Side chains at a nanobody interface

The target is the molybdopterin synthase sulfur carrier subunit from Euryarchaeota, and the starting design is a nanobody that rests against it with two loops, CDR1 and CDR3. The structures here are models, so every effect on binding is a prediction drawn from them and not a measurement.

Target sequence: MSVKIRFFARFRELLGTDVLATPAPGMTLSGLVKDVAGENKEGYDAIFDEQGAFREFVILMRNTKRVDTADAEKILVTDGDEVAVFPPVAGG

Starting design: EVKLVESGGGLVQPGGSLRLSCAASGFFARYYENAWYRQTPGKQRDLVADIDTSGSTNYGDSVKGRFTISRDNTKNTVYLQMNSLKPEDTAVYYCTAKSRHERAGRPPERSWGQGTQVTVSS

Here is the predicted structure of the unmutated complex.
């Protein structure tokens, strides 16, 4: 299985873009993002809190559609998925 | 930055035991393939043991049954328990972590610690 992950704005600076992951069957959307982000602790901590939940206002997209981060533990990734992760729309 | 710091090496008598520790920082070890390698003078680095993200382990033939690799995710630390040590186990032991994801078209890379000396001698 092959899934592409893109990180944007400050997440891109920490984690890069165009990450190609090969998750096993049964990987959840949240599990995949953790698996990739965990390779850089600063990047992981920017996306997830101490309980492993997505931080408030992180934007998660799957195949160009926004996903409620509360549902990401229940959504299984599929072959060819494209995932995008954006930081909150903050003043900047 | 991926950082790996080995500890626990030293001098031990044949038949003795040592536990090597590898403290990881800058990343979470559970999301990498973690492995111990060793190098004796004049030889290439040899795989001793590895543990993947699922916790599945593999061992080199010469250490199977005597050495155990493990990972403590709460301490972000990888261990090598070495029992029934033999003079042939004398080497510099390296902790490593290999990324599992291709980034920007580049294959995963292995990061290496500085190594810790293990000497098995009477």
């Amino acid at each position: 299985m092959s899934v592409k992950i893109r990180f944007f704005a400050r997440f891109r600076e920490l984690l890069g873009t165009d990450v190609l992951a090969t998750p096993a069957p049964g990987m959840t959307l949240s599990g995949l993002v953790k698996d990739v982000a965990g390779e850089n602790k600063e990047g992981y901590d920017a996306i997830f809190d101490e309980q492993g939940a997505f931080r408030e206002f992180v934007i998660l997209m799957r195949n160009t559609k926004r996903v409620d981060t509360a549902d990401a533990e229940k959504i299984l990734v599929t072959d060819g998925d494209e995932v995008a992760v954006f930081p909150p729309v903050a003043g900047g | 930055e991926v950082k790996l710091v080995e500890s626990g090496g030293g001098l031990v008598q044949p038949g003795g035991s040592l536990r090597l520790s590898c403290a990881a920082s800058g990343f979470f070890a559970r999301y990498y393939e973690n492995a111990w390698y060793r190098q004796t003078p004049g030889k290439q680095r040899d795989l001793v043991a590895d543990i993947d993200t699922s916790g599945s382990t593999n061992y080199g033939d010469s250490v199977k049954g005597r050495f155990t690799i493990s990972r403590d995710n709460t301490k972000n630390t990888v261990y090598l328990q070495m029992n029934s040590l033999k003079p042939e186990d004398t080497a510099v032991y390296y902790c490593t972590a290999k990324s599992r994801h291709e980034r920007a078209g580049r294959p995963p890379e292995r990061s290496w610690g500085q190594g810790t000396q293990v000497t098995v001698s009477s």

Residues are numbered sequentially along each chain, not by an antibody scheme, and all edits are in the binder. In CDR1, G26 and F28 make backbone hydrogen bonds with target K41 and G38. F28 and Y31 lie on the target's helical surface, while F27 and Y32 lean on target E39. In CDR3, E102 and A104 pair their backbones with a target strand at L20 and D18. H101 and R103 reach between that strand and the helix, and S99, R100 and R103 all make polar contacts with target E39. This is our working design, the basis for each mutant until one ranks above it.

What happens if we change R to Q at position 30, Y to D at position 31 and R to T at position 100?

Result: The mutant ranks far worse and is set aside. R30 has no steady contact, but Y31 covers target K34, D35 and G38, and the backbone of R100 bonds to target E39. The edits remove positive charge and add negative charge near an acidic surface, a plausible cost. The mutant cannot be placed reliably, however, and no single edit can be blamed.

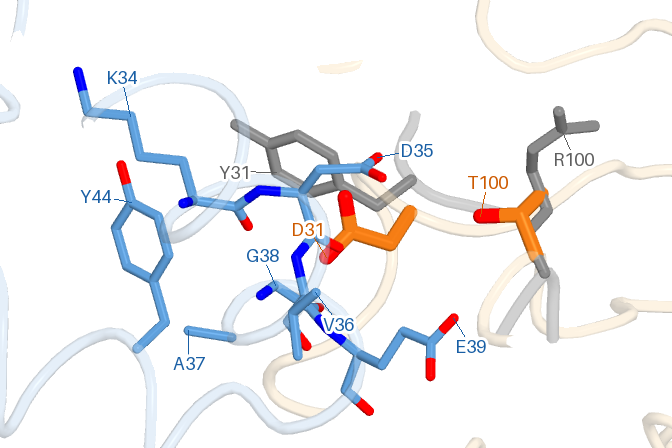
Y to D at position 31 and R to T at position 100, laid onto the earlier pose, with old side chains gray, new ones orange and target residues, including K34, D35 and E39, blue. In every panel, a dashed line is a polar contact in that particular model; the description keeps to bonds found in a majority of the models.

How about Y to N at position 31 with R to L at position 103?

Result: This is expected to be a weaker binder, and we drop it. R103 forms a salt bridge with target E39, touches V19 and hydrogen bonds to the target backbone at L15 and V36. Leucine cannot supply those polar links, which may be the trouble, though the new pose is uncertain and the Y31 ring is gone too.

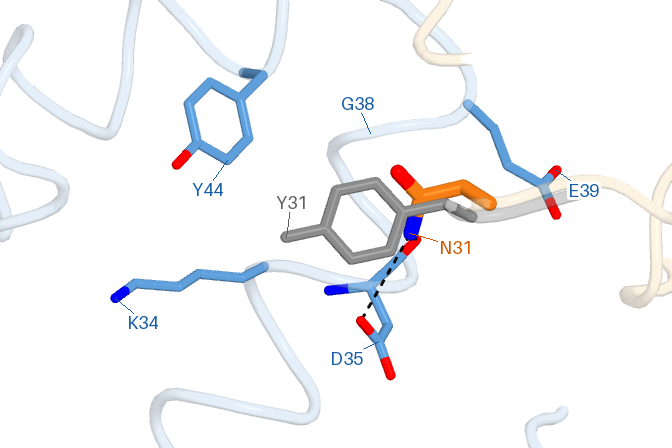
Y to N at position 31, beside target K34, D35 and G38.

Suppose we make F to I at position 28, Y to F at position 31 and Y to P at position 32?

Result: The calculation disfavors the combination and leaves its placement unsettled. In the working design, which we keep, F28 nestles against target G38, K41 and Y44, Y31 lies nearby, and Y32 bonds to the backbone of target E39. Isoleucine may fit poorly where a flat ring sat, or proline may reshape the loop.

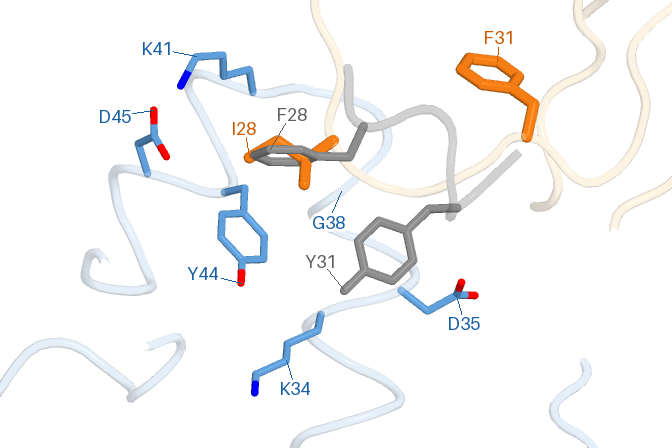
F to I at position 28 and Y to F at position 31, with target K34, G38, K41 and Y44.

What follows from Y to P at position 32, H to I at position 101 and E to I at position 102?

Result: The ranking is far worse, and none of these edits is kept. Y32 normally meets target E39, H101 spans the strand and helix, and E102 lies along target L20. With both loops changed and no dependable pose, the causes cannot be separated.

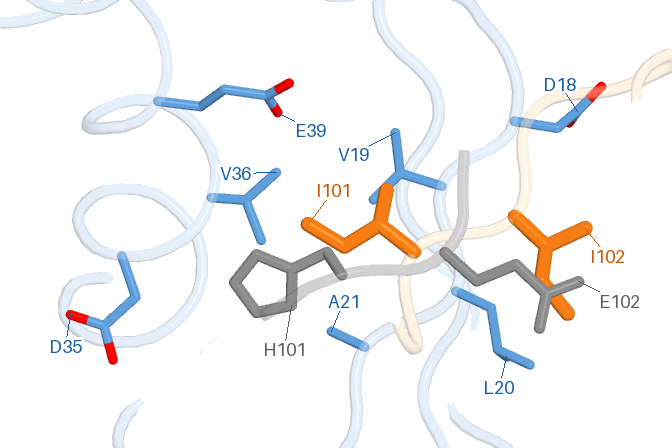
H to I at position 101 and E to I at position 102, among target V19, L20, D35 and V36.

What does Y to S at position 31 do alone?

Result: It ranks about the same, so the working design stands. Serine still touches target G38 but gives up K34 and D35, and binder R103 loses its bond to the backbone of target V36. Despite its broad footprint, the ring at position 31 seems dispensable.

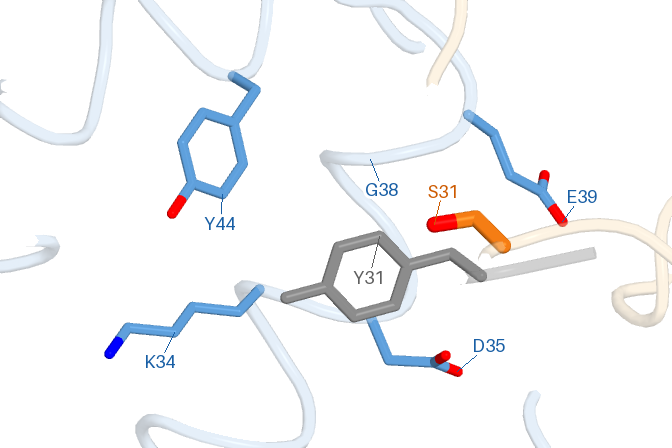
Y to S at position 31, facing target K34, D35 and G38.

And H to I at position 101 by itself?

Result: A weaker binder is expected, so histidine stays. H101 fits among target V19, A21, D35, V36 and E39 and hydrogen bonds to D35. The mutant has no trustworthy pose, but we can infer that this partly greasy, partly acidic site prefers a flat ring with a polar edge to a branched hydrocarbon.

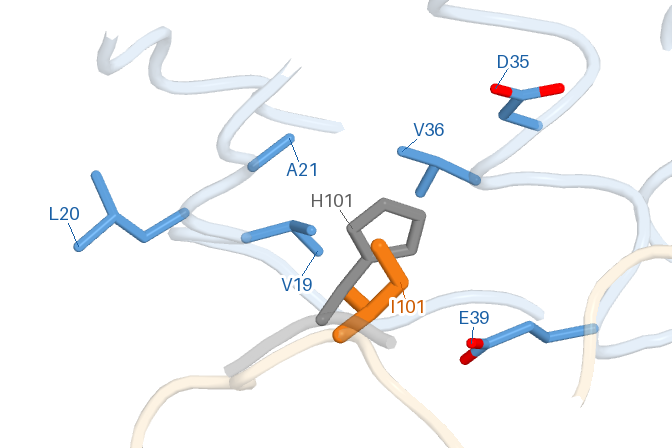
H to I at position 101, amid target V19, A21, D35 and V36.

Where does Y to F at position 31 with E to I at position 102 leave us?

Result: The ranking is essentially unchanged, and the pair is not adopted. F31 keeps the tyrosine's contacts and adds target Y44. I102 rests on target L20 and retains the backbone hydrogen bond there, as glutamate does. Neither the hydroxyl nor the acid appears necessary.

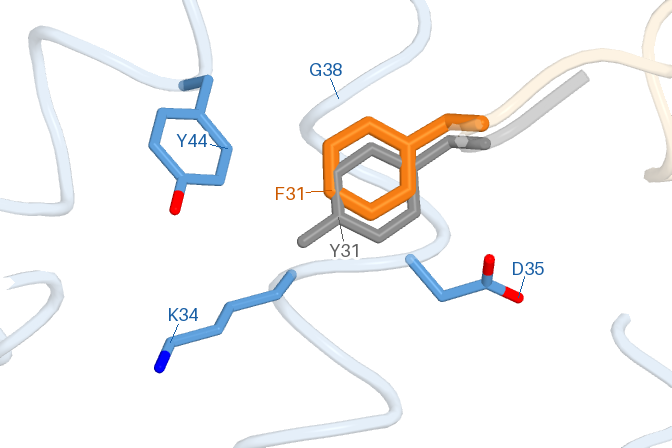
Y to F at position 31, with target K34, D35, G38 and Y44.

What if Y to F at position 31 comes with H to I at position 101?

Result: This mutant is strongly disfavored by the calculation, and we discard it. Losing the histidine's bond to target D35 is the likelier cause, given the single edit at 101. With no reliable pose, the contacts do not explain why the pair falls further.

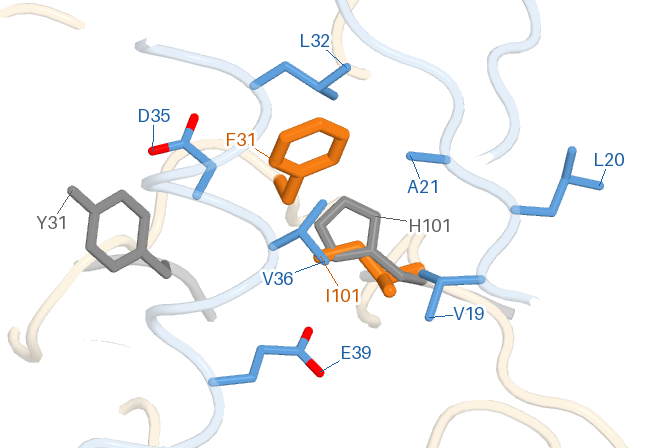
H to I at position 101 and Y to F at position 31, near target V19, A21, D35 and V36.

How does E to Y at position 102 fare?

Result: It ranks level with the working design, which we retain. Y102 keeps the backbone bond with target L20 but no longer rests against that residue, and binder A104 loses its backbone bond with target D18. Position 102 seems to work mainly through its main chain.

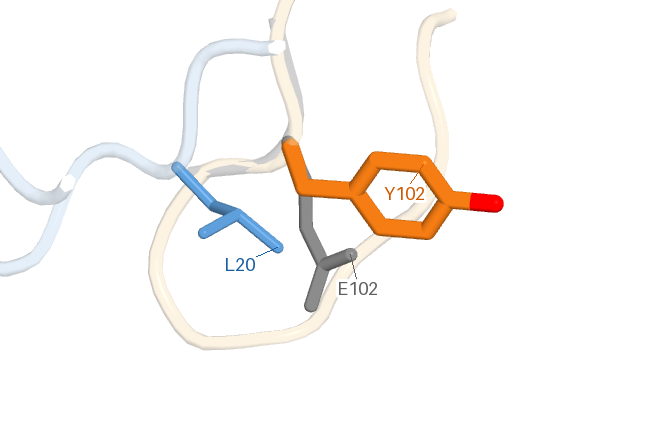
E to Y at position 102, next to target L20.

What would you expect from Y to R at position 32?

Result: The mutant ranks worse and is dropped. Y32 lies against target E39 and bonds to its backbone. Arginine might look like a natural partner for glutamate, yet it yields no settled pose. Perhaps a further positive charge offers little where binder R103 already pairs with that acid.

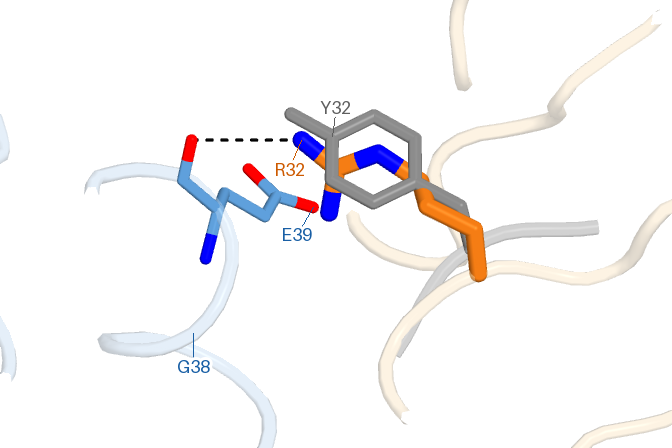
Y to R at position 32, beside target G38 and E39.

What about F to I at position 27 with H to S at position 101?

Result: It is expected to be a weaker binder, and we keep neither edit. F27 leans on target E39, and serine is probably too short to span strand and helix as H101 does. The new placement is uncertain, and either edit could contribute.

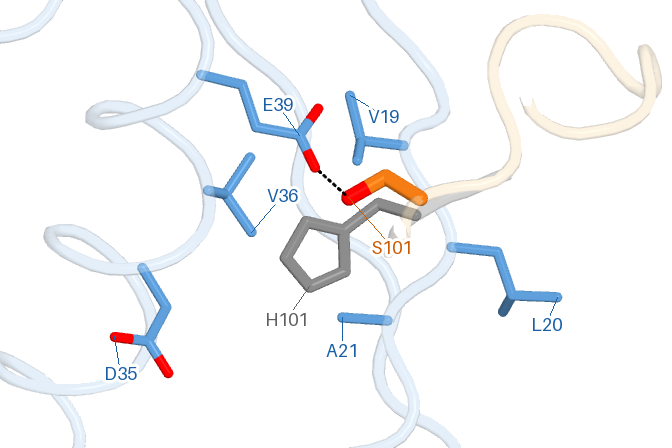
H to S at position 101, with target V19, A21, D35 and V36.

Suppose we combine F to V at position 28, R to S at position 30 and R to G at position 103?

Result: This ranks far worse, leaving the working design in place. Valine has less surface than F28 to offer target K41 and Y44, and glycine removes the whole side chain that pairs with target E39. These losses are likelier culprits than R30, which has no regular partner, but there is no firm pose to check.

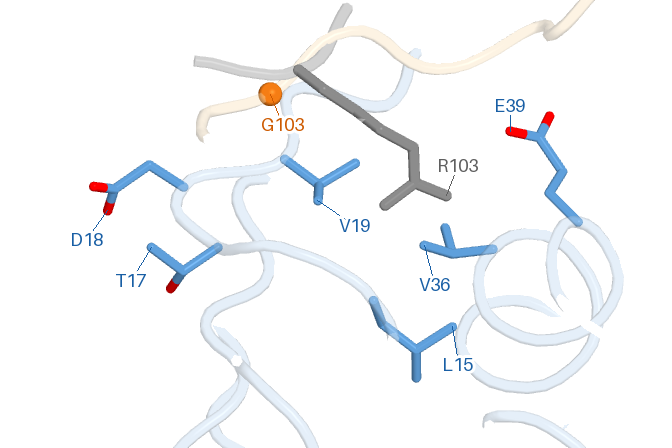
R to G at position 103, among target L15, V19, V36 and E39.

What comes of Y to L at position 32?

Result: This is expected to be a stronger binder, and it becomes the working design. Leucine stays against target E39 but gives up the tyrosine's hydrogen bond, and binder H101 loses its touch on E39. Those losses do not explain a gain. Since leucine outranks both tyrosine and arginine, a compact nonpolar side chain may best suit the hydrocarbon stem of that glutamate.

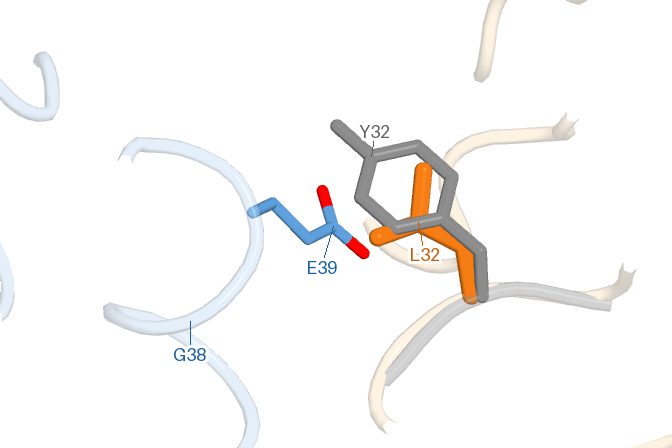
Y to L at position 32, beside target G38 and E39.

How about S to G at position 99 with E to I at position 102?

Result: The calculation favors the pair, and both edits carry forward. G99 only grazes target E39, where serine made a hydrogen bond, and I102 preserves the contacts with target L20. Glycine may ease the loop's geometry, and isoleucine suits a strand beside a leucine. Neither edit is tested alone, and I102 was earlier part of a neutral pair, so the credit stays open.

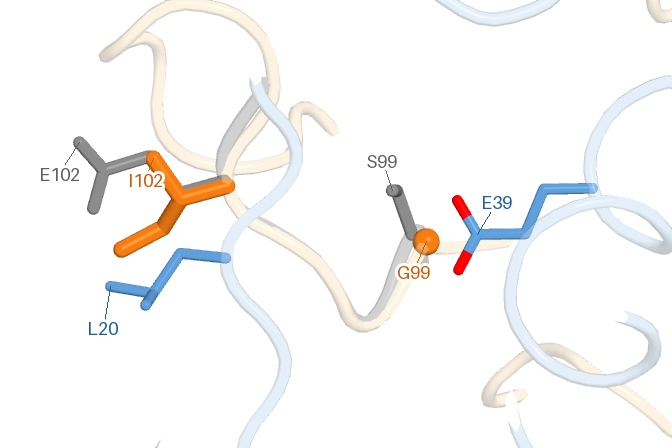
E to I at position 102 and S to G at position 99, with target L20 and E39.

What if we make F to Y at position 27 and L to Y at position 32?

Result: The mutant ranks worse and is not kept. Y27 leans on target E39 as phenylalanine does. Y32 regains its bond to the E39 backbone, and binder H101 touches E39 again. Added contacts evidently need not improve the prediction.

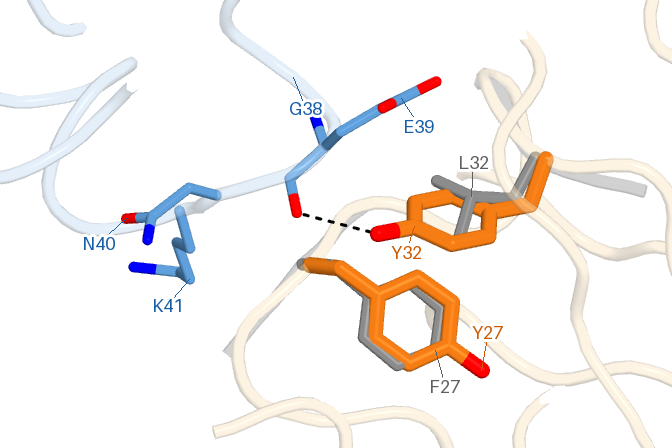
F to Y at position 27 and L to Y at position 32, near target G38, E39, N40 and K41.

What happens with H to A at position 101 and A to S at position 104?

Result: A much weaker binder is expected, and we leave both edits behind. Alanine cannot replace the histidine's bond to target D35 and offers little to V19, A21 and V36. Serine could in principle keep the backbone bond from position 104 to target D18, so suspicion falls on position 101, though the mutant's pose is unresolved.

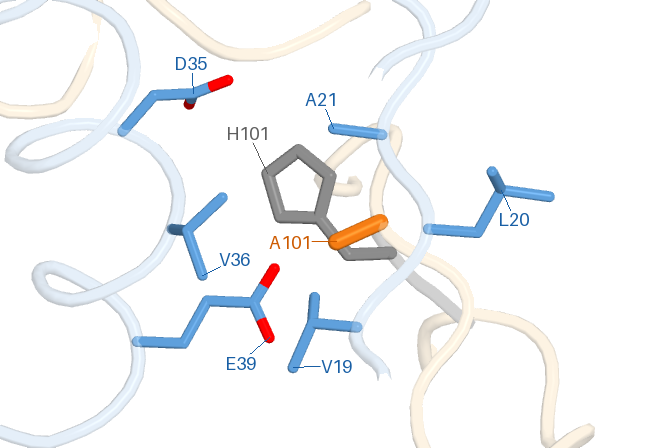
H to A at position 101, amid target V19, A21, D35 and V36.

And L to Y at position 32 on its own?

Result: It ranks far worse, so leucine stays. The bond to the backbone of target E39 returns, as does the contact between binder H101 and E39, and again the contacts do not account for the ranking. The milder drop when Y27 accompanied this edit hints that Y27 helps, at least in that setting.

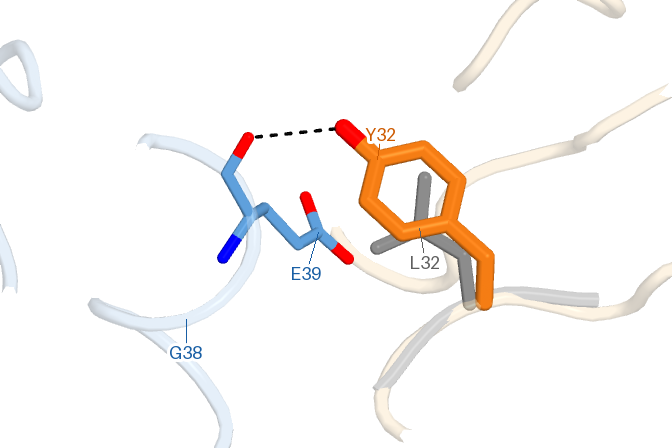
L to Y at position 32, facing target G38 and E39.

What do we get from F to Y at position 27, G to S at position 99 and A to N at position 104?

Result: The mutant is favored by the calculation and becomes the working design. Y27 remains against target E39, which S99 only brushes, without its earlier hydrogen bond. N104 keeps the backbone pairing with target D18 and adds side-chain hydrogen bonds to the backbone of T17 and D18. That amide may secure the end of the paired stretch, but the gain belongs to the three edits together.

This mutant is the best of the series and ranks far better than the start. It differs from the start by Y27, L32, I102 and N104, with position 99 back at serine. Its interface is predicted with confidence and also includes a salt bridge between binder R100 and target D35.

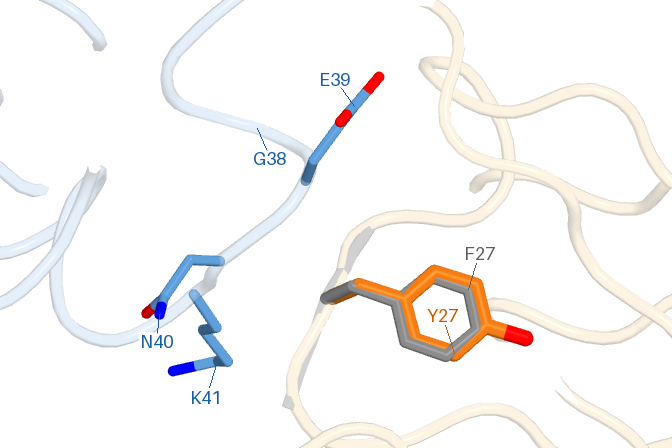
F to Y at position 27, with target G38, E39, N40 and K41.

Final design: EVKLVESGGGLVQPGGSLRLSCAASGYFARYLENAWYRQTPGKQRDLVADIDTSGSTNYGDSVKGRFTISRDNTKNTVYLQMNSLKPEDTAVYYCTAKSRHIRNGRPPERSWGQGTQVTVSS

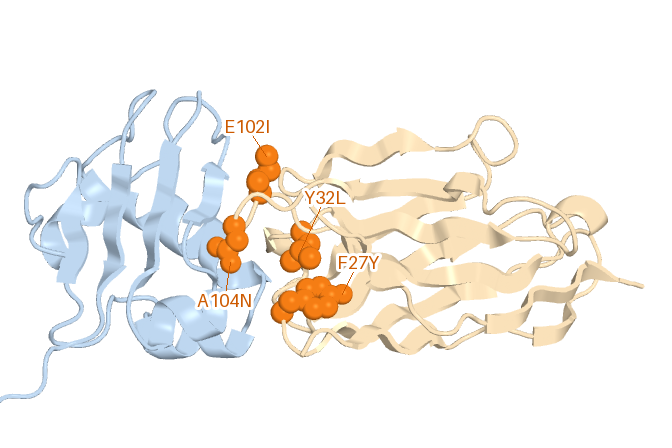
The whole final complex, with the target pale blue, the binder pale orange and the side chains that differ from the start as orange spheres.

So what does this target want from a binder? In CDR3, the predictions favor a backbone that pairs with the target strand at D18 and L20, with side chains reaching across to the acidic helix. Histidine at 101 has the clearest support, since every mutant replacing it ranks lower. Arginines at 100 and 103 complement target D35 and E39, although they are only tested alongside other edits. Position 102 tolerates varied side chains, and the best design has isoleucine there with a hydrogen-bonding asparagine at 104.

In CDR1, the predictions favor leucine at 32 against target E39 and, less certainly, aromatic rings at 27 and 28. Position 31 accepts tyrosine, phenylalanine or serine. The calculations argue against tyrosine or arginine at 32 and against small or purely aliphatic residues at 101. They also disfavor combinations that put proline at 32, strip away the CDR3 arginines or add negative charge facing the acidic helix.